Mutating a nanobody against a Variovorax polymerase domain

A tryptophan on one helix is the most distinctive residue of this site, with a leucine beside it, a tyrosine a turn away and a stretch of small side chains on a neighbouring helix. The target is a virulence factor membrane-bound polymerase C-terminal domain-containing protein from Variovorax sp., possibly just one domain of it. Every structure and binding outcome here was computed, and none was measured.

Target sequence: MLLFQNTVRFAELTTTELTPQNAAYINALAKDMLHFSPEPRVVSQLLDSAVLLGRTDEVAFYSARYKAAFPQAYAQWLKSEKLPRQSLGPLQ

Starting nanobody: EVQLVESGGGLVQAGGSLRLSCVASGINVFENPMAWYRQPPGNERDWVATIIGRYTLYADSVKGRFTVSRDNAKNTLYLQMNSLEPEDTATYYCWDSNNKIWGQGTLVTVSS

The two are predicted to dock like this:
């Protein structure tokens, strides 16, 4: 049974700060995890990474499913002011 | 019933600007992913821009020249088009991806 492996992957997905450098990795991990844990935090990371990657087909496809499956979480996601910021402060 | 109505198209000289509007009814333009597409004469519809929540995305061909926005109080989506080029000539469509609804389109013609 792969429960431990999926727990570790879920923790990685939900605690990793999304950046332009890791967006493709996080997107792939989120899509993989939807298979095992289709919950709001997974879908949010999938959507945030898809936005960073400019993948408009994925944004349309997964936002419709997020809204249908978790309407309150989707409404909250729409209002979130947090984009994954680059962890850089102002550079001089 | 969901309806999308585009307006603001017309004839403009190259280098000019136009602002298109898409008035929506039956949906909330903030809640749904909304997009602009365009169909050049004799060609397929091409994606132009998408807006969802606070995020905007643009096709490479229009980045820096076009800006998508919306007015939630008027339930209206906008496309500001600057530095227009003859290849921007197309019928422009508003799209609601959740309900899979197109507007009727508004024609933009850019002359040289």
């Amino acid at each position: 049974m792969l429960l431990f492996q999926n727990t570790v992957r879920f923790a990685e997905l939900t605690t990793t700060e999304l950046t332009p450098q890791n967006a493709a990795y996080i997107n792939a991990l989120a899509k993989d995890m939807l298979h095992f844990s289709p919950e709001p935090r997974v879908v949010s990371q999938l959507l945030d990474s898809a936005v960073l990657l400019g993948r408009t087909d994925e944004v349309a496809f997964y936002s419709a499913r997020y809204k249908a499956a978790f309407p309150q979480a989707y409404a909250q996601w729409l209002k979130s002011e947090k984009l994954p910021r680059q962890s850089l402060g102002p550079l001089q | 019933e969901v309806q999308l109505v585009e307006s603001g198209g017309g004839l403009v000289q190259a280098g000019g600007s136009l602002r298109l509007s898409c008035v929506a009814s039956g949906i909330n333009v903030f809640e749904n992913p909304m997009a602009w597409y365009r169909q050049p004469p004799g060609n397929e519809r091409d994606w132009v821009a998408t807006i969802i929540g606070r995020y905007t995305l643009y096709a490479d061909s229009v980045k820096g020249r076009f800006t998508v926005s919306r007015d939630n109080a008027k339930n209206t989506l906008y496309l500001q088009m600057n530095s227009l080029e003859p290849e921007d000539t197309a019928t422009y469509y508003c799209w609601d991806s959740n309900n899979k609804i197109w507007g009727q389109g508004t024609l933009v013609t850019v002359s040289s």

Numbering runs sequentially along each chain and follows no antibody scheme. At the start, the nanobody's CDR1 lay against target L78 and hydrogen bonded to Y74 and K67. CDR2 covered the target's V51, T56, V59 and W77 and reached its S80 and E81, while CDR3 met target A64. Mutations are always in the nanobody, and each mutant was made from and compared with the reference, the best design up to that point.

The first mutant was T50->Q, at a CDR2 threonine that only grazed target T56. It was predicted to bind more weakly. No reliable placement emerged for the complex, so the cause is uncertain, though glutamine may be too long for the space.

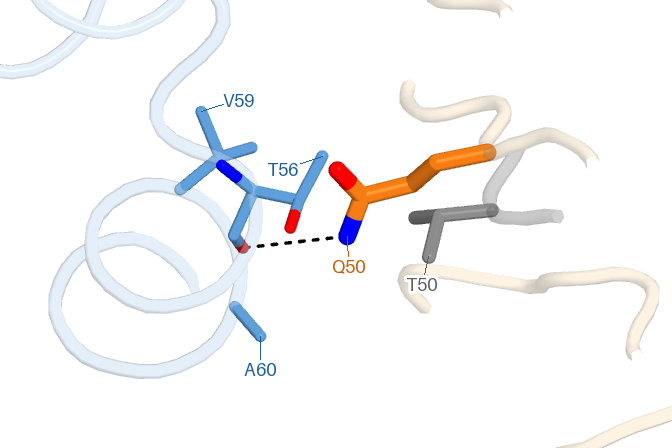
T50->Q near target T56, V59 and A60, with the old side chain gray, the new one orange and target residues blue. Each close-up shows one of several predicted models, with close polar atoms joined by dashes; some don't hold up in repeat predictions, and the text doesn't count them.

Next came R54->L + L57->M, both in CDR2. The arginine had rested against target S80 and E81, hydrogen bonding to the S80 backbone, and the leucine had touched target T56. This pair was predicted to boost binding and became the reference. L54 lay against target K79 and E81 and made a backbone-to-backbone hydrogen bond with L78, while M57 spread over target V51, G54, R55, T56 and V59. Nanobody T50 also gained a hydrogen bond to target T56, although N98 drew back from target A64. Flexible methionine plausibly fitted this partly nonpolar patch better, but the two mutations share the credit.

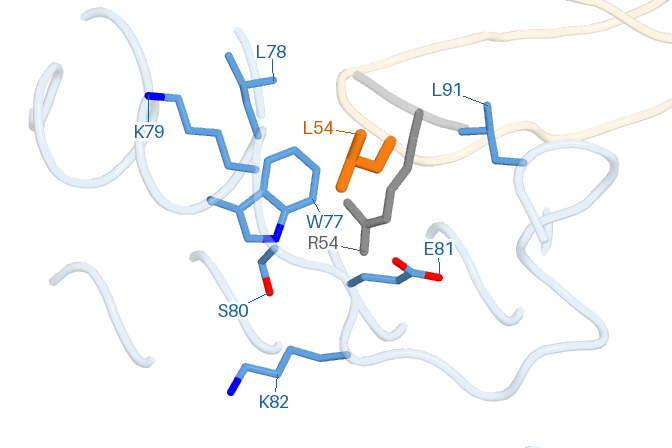
R54->L beside target L78, K79, S80 and E81.

I52->R + Y55->W changed CDR2 residues that both touched target W77, with I52 also on target V59 and Y55 on target V51 and L83. A large predicted loss followed, and the model could not settle on a complex. Burying a charge among hydrophobic side chains is a likely problem, though the bulkier tryptophan could have contributed.

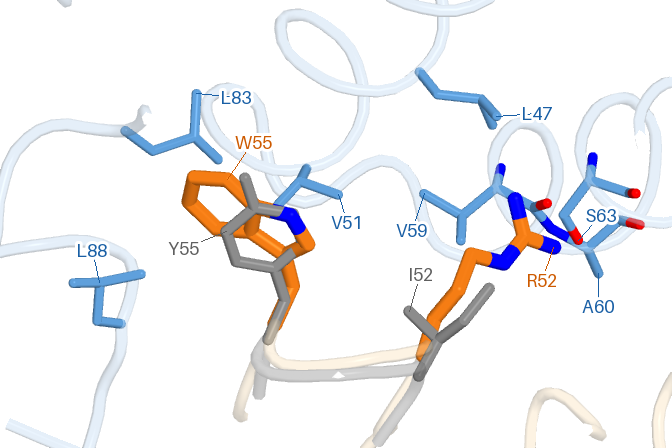
I52->R + Y55->W laid onto the reference pose, near target V51, V59, S63 and L83.

In I52->V + G53->P, the same isoleucine on target V59 and W77 was shortened, and the adjacent glycine, which skimmed target L78, was replaced. The mutant was predicted to bind far more weakly. Its docking was uncertain, but proline permits few of the backbone angles open to glycine and may have distorted CDR2.

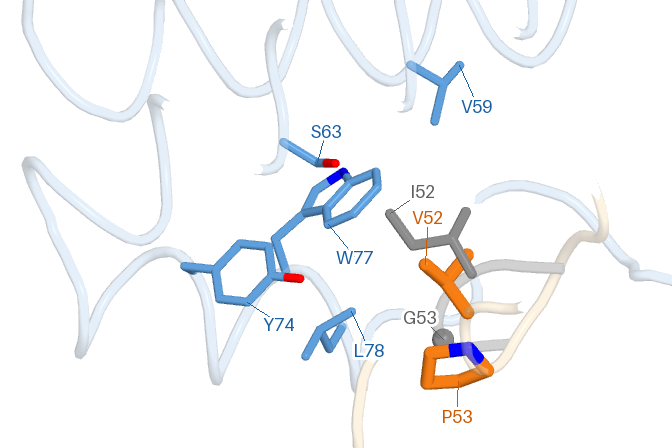
I52->V + G53->P near target V59, Y74, W77 and L78.

E31->I + G53->D + L54->Y altered three neighbours of target L78. E31 in CDR1 leaned on it and hydrogen bonded through its backbone to target Y74, G53 brushed it, and L54 bonded to its backbone while touching target K79 and E81. Together they were predicted to diminish binding sharply. With no dependable structure, blame cannot be assigned, although aspartate would be a poor partner for a leucine.

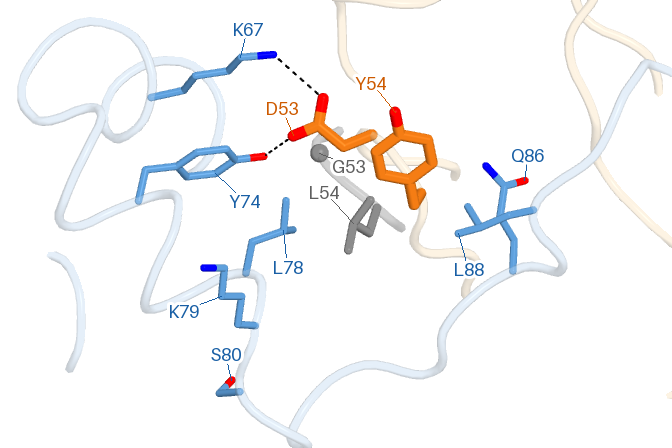
G53->D and L54->Y near target Y74, L78, K79 and S80.

L54->R + M57->L + N98->T restored two starting residues and changed a CDR3 asparagine at the edge of target A64. L54 had been at target L78, K79 and E81, and M57 on the patch from target V51 to V59. The result was a predicted loss. R54 formed a salt bridge with target E81 and several hydrogen bonds, but also approached the like charge of target R85. L57 touched just target V51 and L88, T98 found no lasting partner, and the bond from nanobody T50 vanished. The new polar contacts apparently did not make up for what was given up.

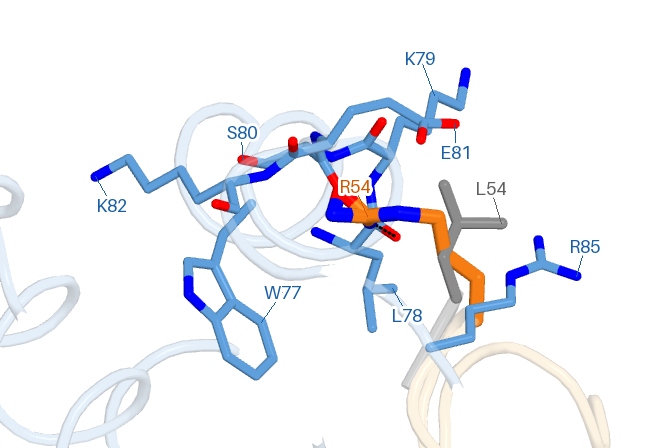
L54->R among target K79, S80, E81 and R85.

F30->Y + I52->V + S97->Y spanned all three CDRs. F30 had sat on target L78, I52 on target V59 and W77, and S97 just within reach of target A60. Predicted binding was much weaker. Y97 did settle on target A60, but Y30 scarcely reached L78 and V52 kept only W77. Nanobody E31, T50 and M57 lost contacts too, suggesting a general loosening of the fit.

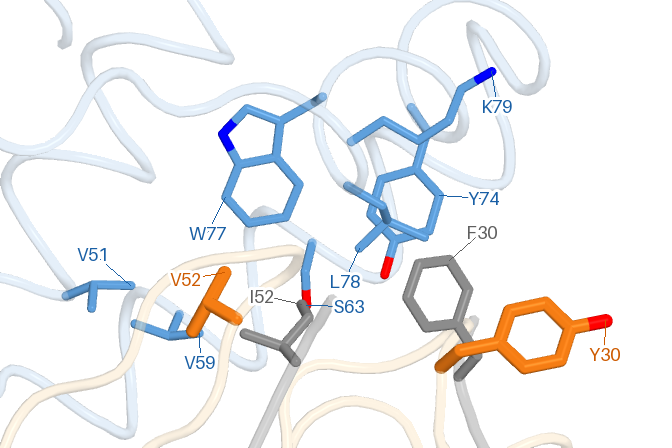
F30->Y and I52->V near target V59, W77, L78 and K79.

Y55->Q replaced the CDR2 tyrosine lying against target V51, W77 and L83. This mutant was predicted to bind more tightly and took over as the reference. The nanobody shifted, with Q55 still on target V51 and L83 but off W77, and M57 no longer on target R55. The contacts do not explain the gain; perhaps the slimmer side chain let the loop seat better.

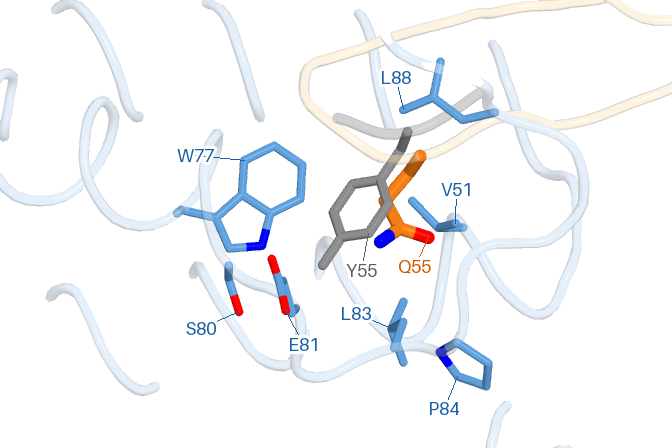
Y55->Q near target V51, W77 and L83.

G53->P + N98->D involved two lightly engaged residues, the glycine near target L78 and L88 and the asparagine near target A60 and A64. The predicted loss was large, and no convincing complex formed. Proline at 53 was again a suspect, though the added charge could also have mattered.

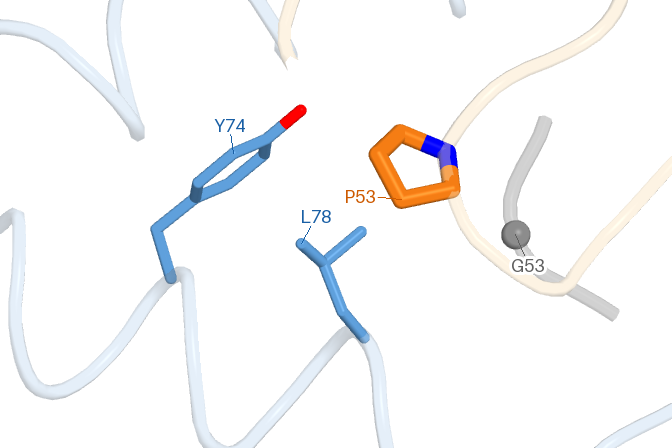
G53->P beside target Y74 and L78.

P33->I changed a CDR1 proline in glancing contact with target A60, S63 and Y74. It was predicted to diminish binding greatly. I33 pressed on target A60, but the nanobody moved: E31 lost a salt bridge it had by then with target K67, and Q55 traded target L83 for K82. Isoleucine branches right next to the backbone, which may have been awkward here.

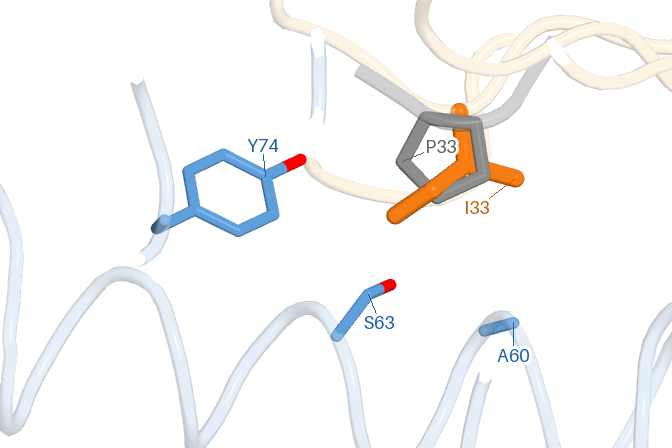
P33->I facing target A60, S63 and Y74.

G53->Y put a ring where the glycine had skimmed target L78 and L88. On its own, it was predicted to bind far more weakly, and the model found no trustworthy arrangement. This pointed to glycine itself being needed, either for lack of room or for its backbone flexibility.

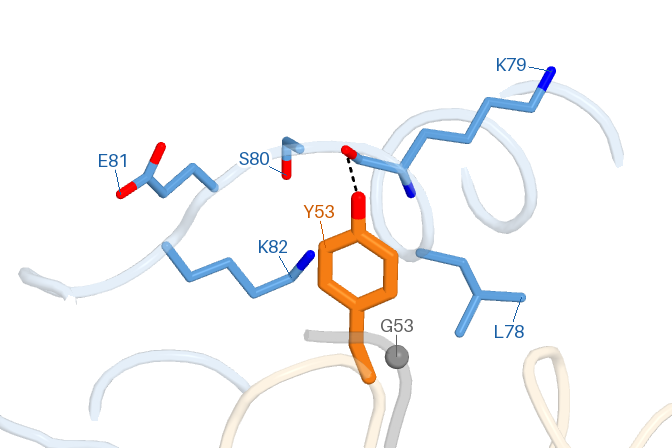
G53->Y near target L78, K79, S80 and E81.

L54->W + M57->I revisited the leucine, now at target L78, K79, E81 and L88, and the methionine on target V51, G54, T56 and V59. The outcome was a steep predicted loss. W54 retained only target K79, without the backbone bond to L78, and I57 fell short of target V59. The ring was probably too bulky and the isoleucine too short, though their effects were not separated.

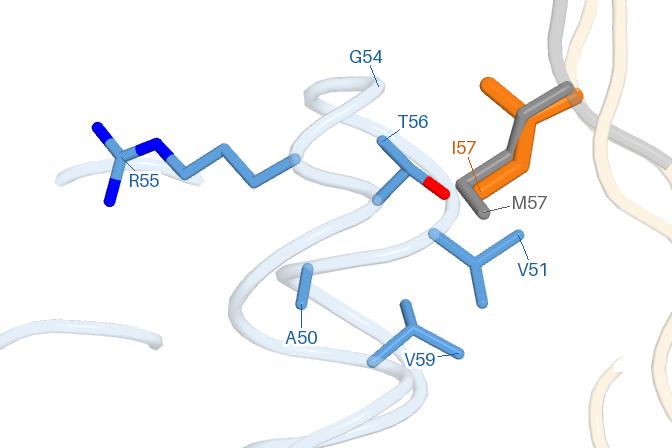
M57->I over target V51, G54, T56 and V59.

The nanobody's own T56, in CDR2, rested on target L88 and was mutated in T56->V. Predicted binding was essentially unchanged. The valine touched target Q86 instead, so the hydroxyl seemed dispensable.

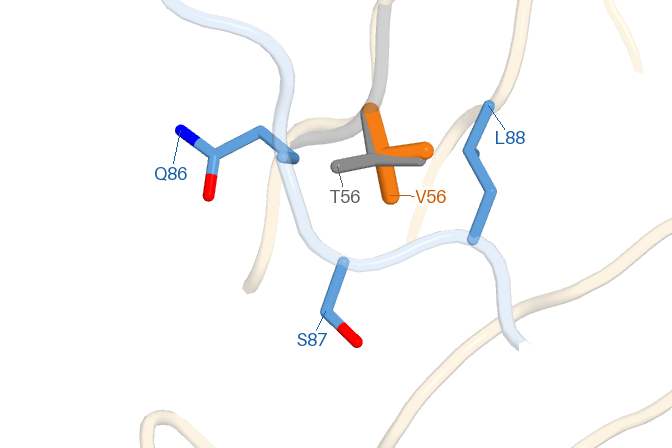
T56->V near target Q86, S87 and L88.

G53->E brought a negative charge to the glycine bordering target L78 and L88. A heavy predicted loss resulted, with the binding mode unresolved. Since neutral tyrosine had fared similarly, charge alone was unlikely to be the explanation.

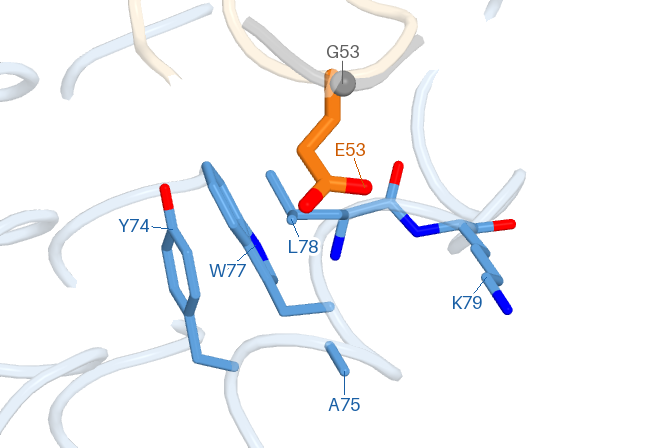
G53->E laid onto the reference pose, near target Y74, W77, L78 and K79.

G53->F + L54->A + Y58->M combined that glycine by target L78, the leucine bonded to the L78 backbone, and a CDR2 tyrosine that brushed target S87. This mutant was predicted to bind much more weakly and could not be placed with confidence. Losing the glycine may have been enough, so little can be said of the other two mutations.

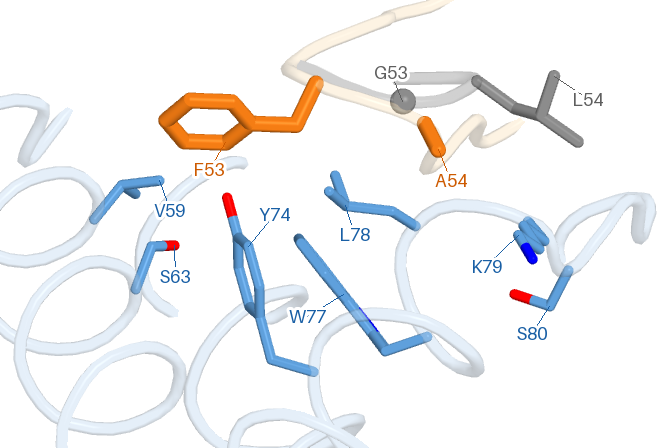
G53->F and L54->A near target Y74, W77, L78 and K79.

Y58->N changed only the tyrosine at the fringe of target S87. It made no real difference to predicted binding. N58 held no persistent contact, consistent with a peripheral position.

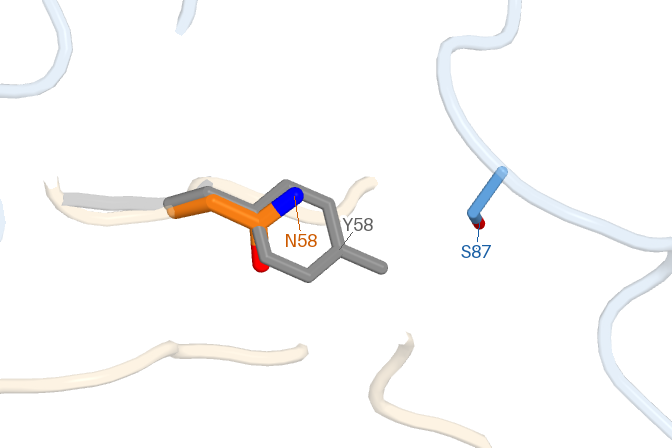
Y58->N beside target S87.

P33->L + S97->A + N98->Y altered three residues that lightly touched target A60, with P33 also near target S63 and Y74 and N98 near target A64. A predicted gain made this the new reference. The nanobody shifted, and Y98 lay against target S63, A64, K67 and Y74, hydrogen bonding to S63 and Y74. L33 covered target V59 and A60, A97 stayed marginal, and E31 gave up target L78 and its salt bridge to K67. Tyrosine's flat ring and hydroxyl plausibly suited this mixed surface, and leucine, branching farther out than isoleucine, may have fitted more easily at 33. None of the three was tested alone.

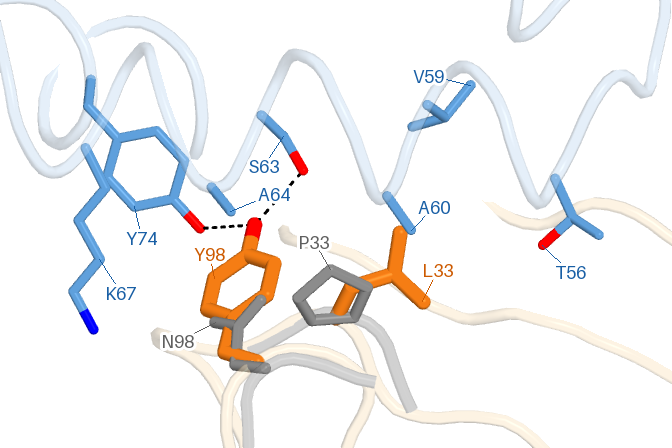
P33->L and N98->Y against target V59, A60, S63, A64, K67 and Y74.

I52->F + T56->Y + Y98->N changed the isoleucine on target V59, W77 and L78, the threonine now grazing target V51, and the tyrosine bonded to target S63 and Y74. The combination was predicted to diminish binding severely. In a shifted complex, F52 added target V51 and S63, Y56 reached target R85 and bonded to Q86, and E31 recovered its lost contacts. However, N98 touched only target A60 and S63, N32 lost its bond to target K67, L33 left target A60, and framework W47 left target T56. The larger CDR2 residues may have displaced the nanobody, or the missing Y98 ring may have mattered more.

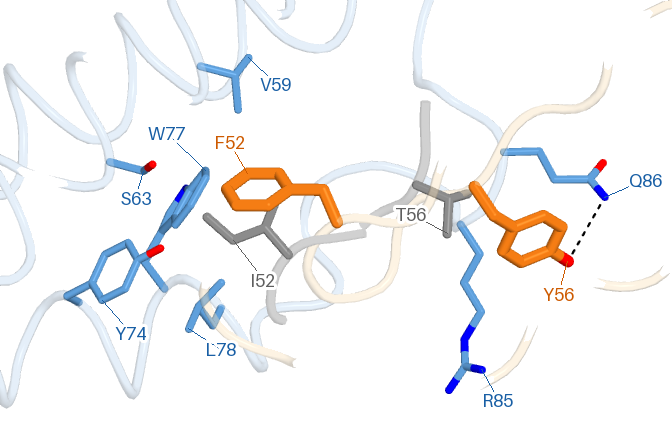
I52->F and T56->Y near target V59, W77, L78, R85 and Q86.

G53->E was then repeated on the current reference, where the glycine just met target L78. Once more the mutant was predicted to bind far more weakly, with no credible docking. The CDR1 and CDR3 changes had apparently not made this position more tolerant.

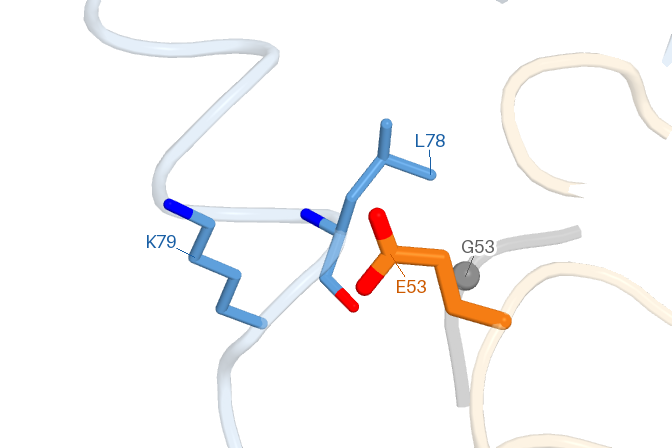
G53->E beside target L78 and K79.

The best design overall carried P33->L + R54->L + Y55->Q + L57->M + S97->A + N98->Y. It was predicted to bind far more tightly than the start, with a confidently modelled interface.

Final nanobody: EVQLVESGGGLVQAGGSLRLSCVASGINVFENLMAWYRQPPGNERDWVATIIGLQTMYADSVKGRFTVSRDNAKNTLYLQMNSLEPEDTATYYCWDAYNKIWGQGTLVTVSS

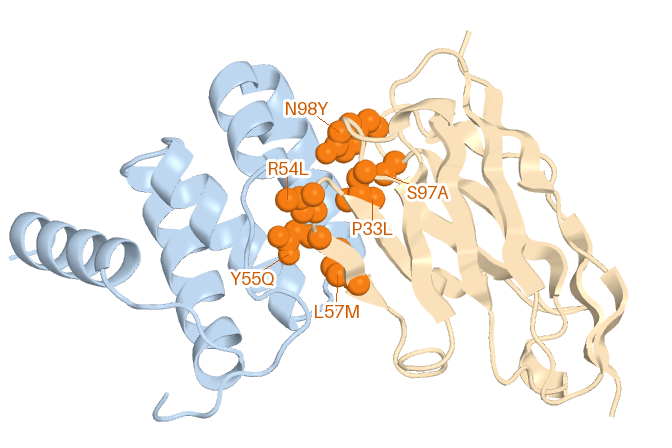
The final complex, with the target pale blue, the nanobody pale orange and side chains that differ from the start as orange spheres.

For this target, the predictions favored hydrophobic cover of its V59, W77 and L78, supplied by nanobody F30, L33 and I52. They also favored leucine at 54 with its backbone bonded to target L78, glutamine over tyrosine at 55, a flexible methionine at 57 across target V51 to V59, and a tyrosine at 98 bridging target S63 and Y74. Hydrogen bonds from nanobody E31, N32 and T50 to target Y74, K67 and T56, respectively, completed the interface. Nanobody positions 56 and 58 tolerated valine and asparagine.

Above all, the predictions argued against replacing nanobody G53, despite how little it touched. They also disfavored glutamine at 50 and isoleucine at 33. Changes to I52, aromatic residues at 54, and leucine or isoleucine at 57 are best avoided too, although that evidence came only from combined mutants.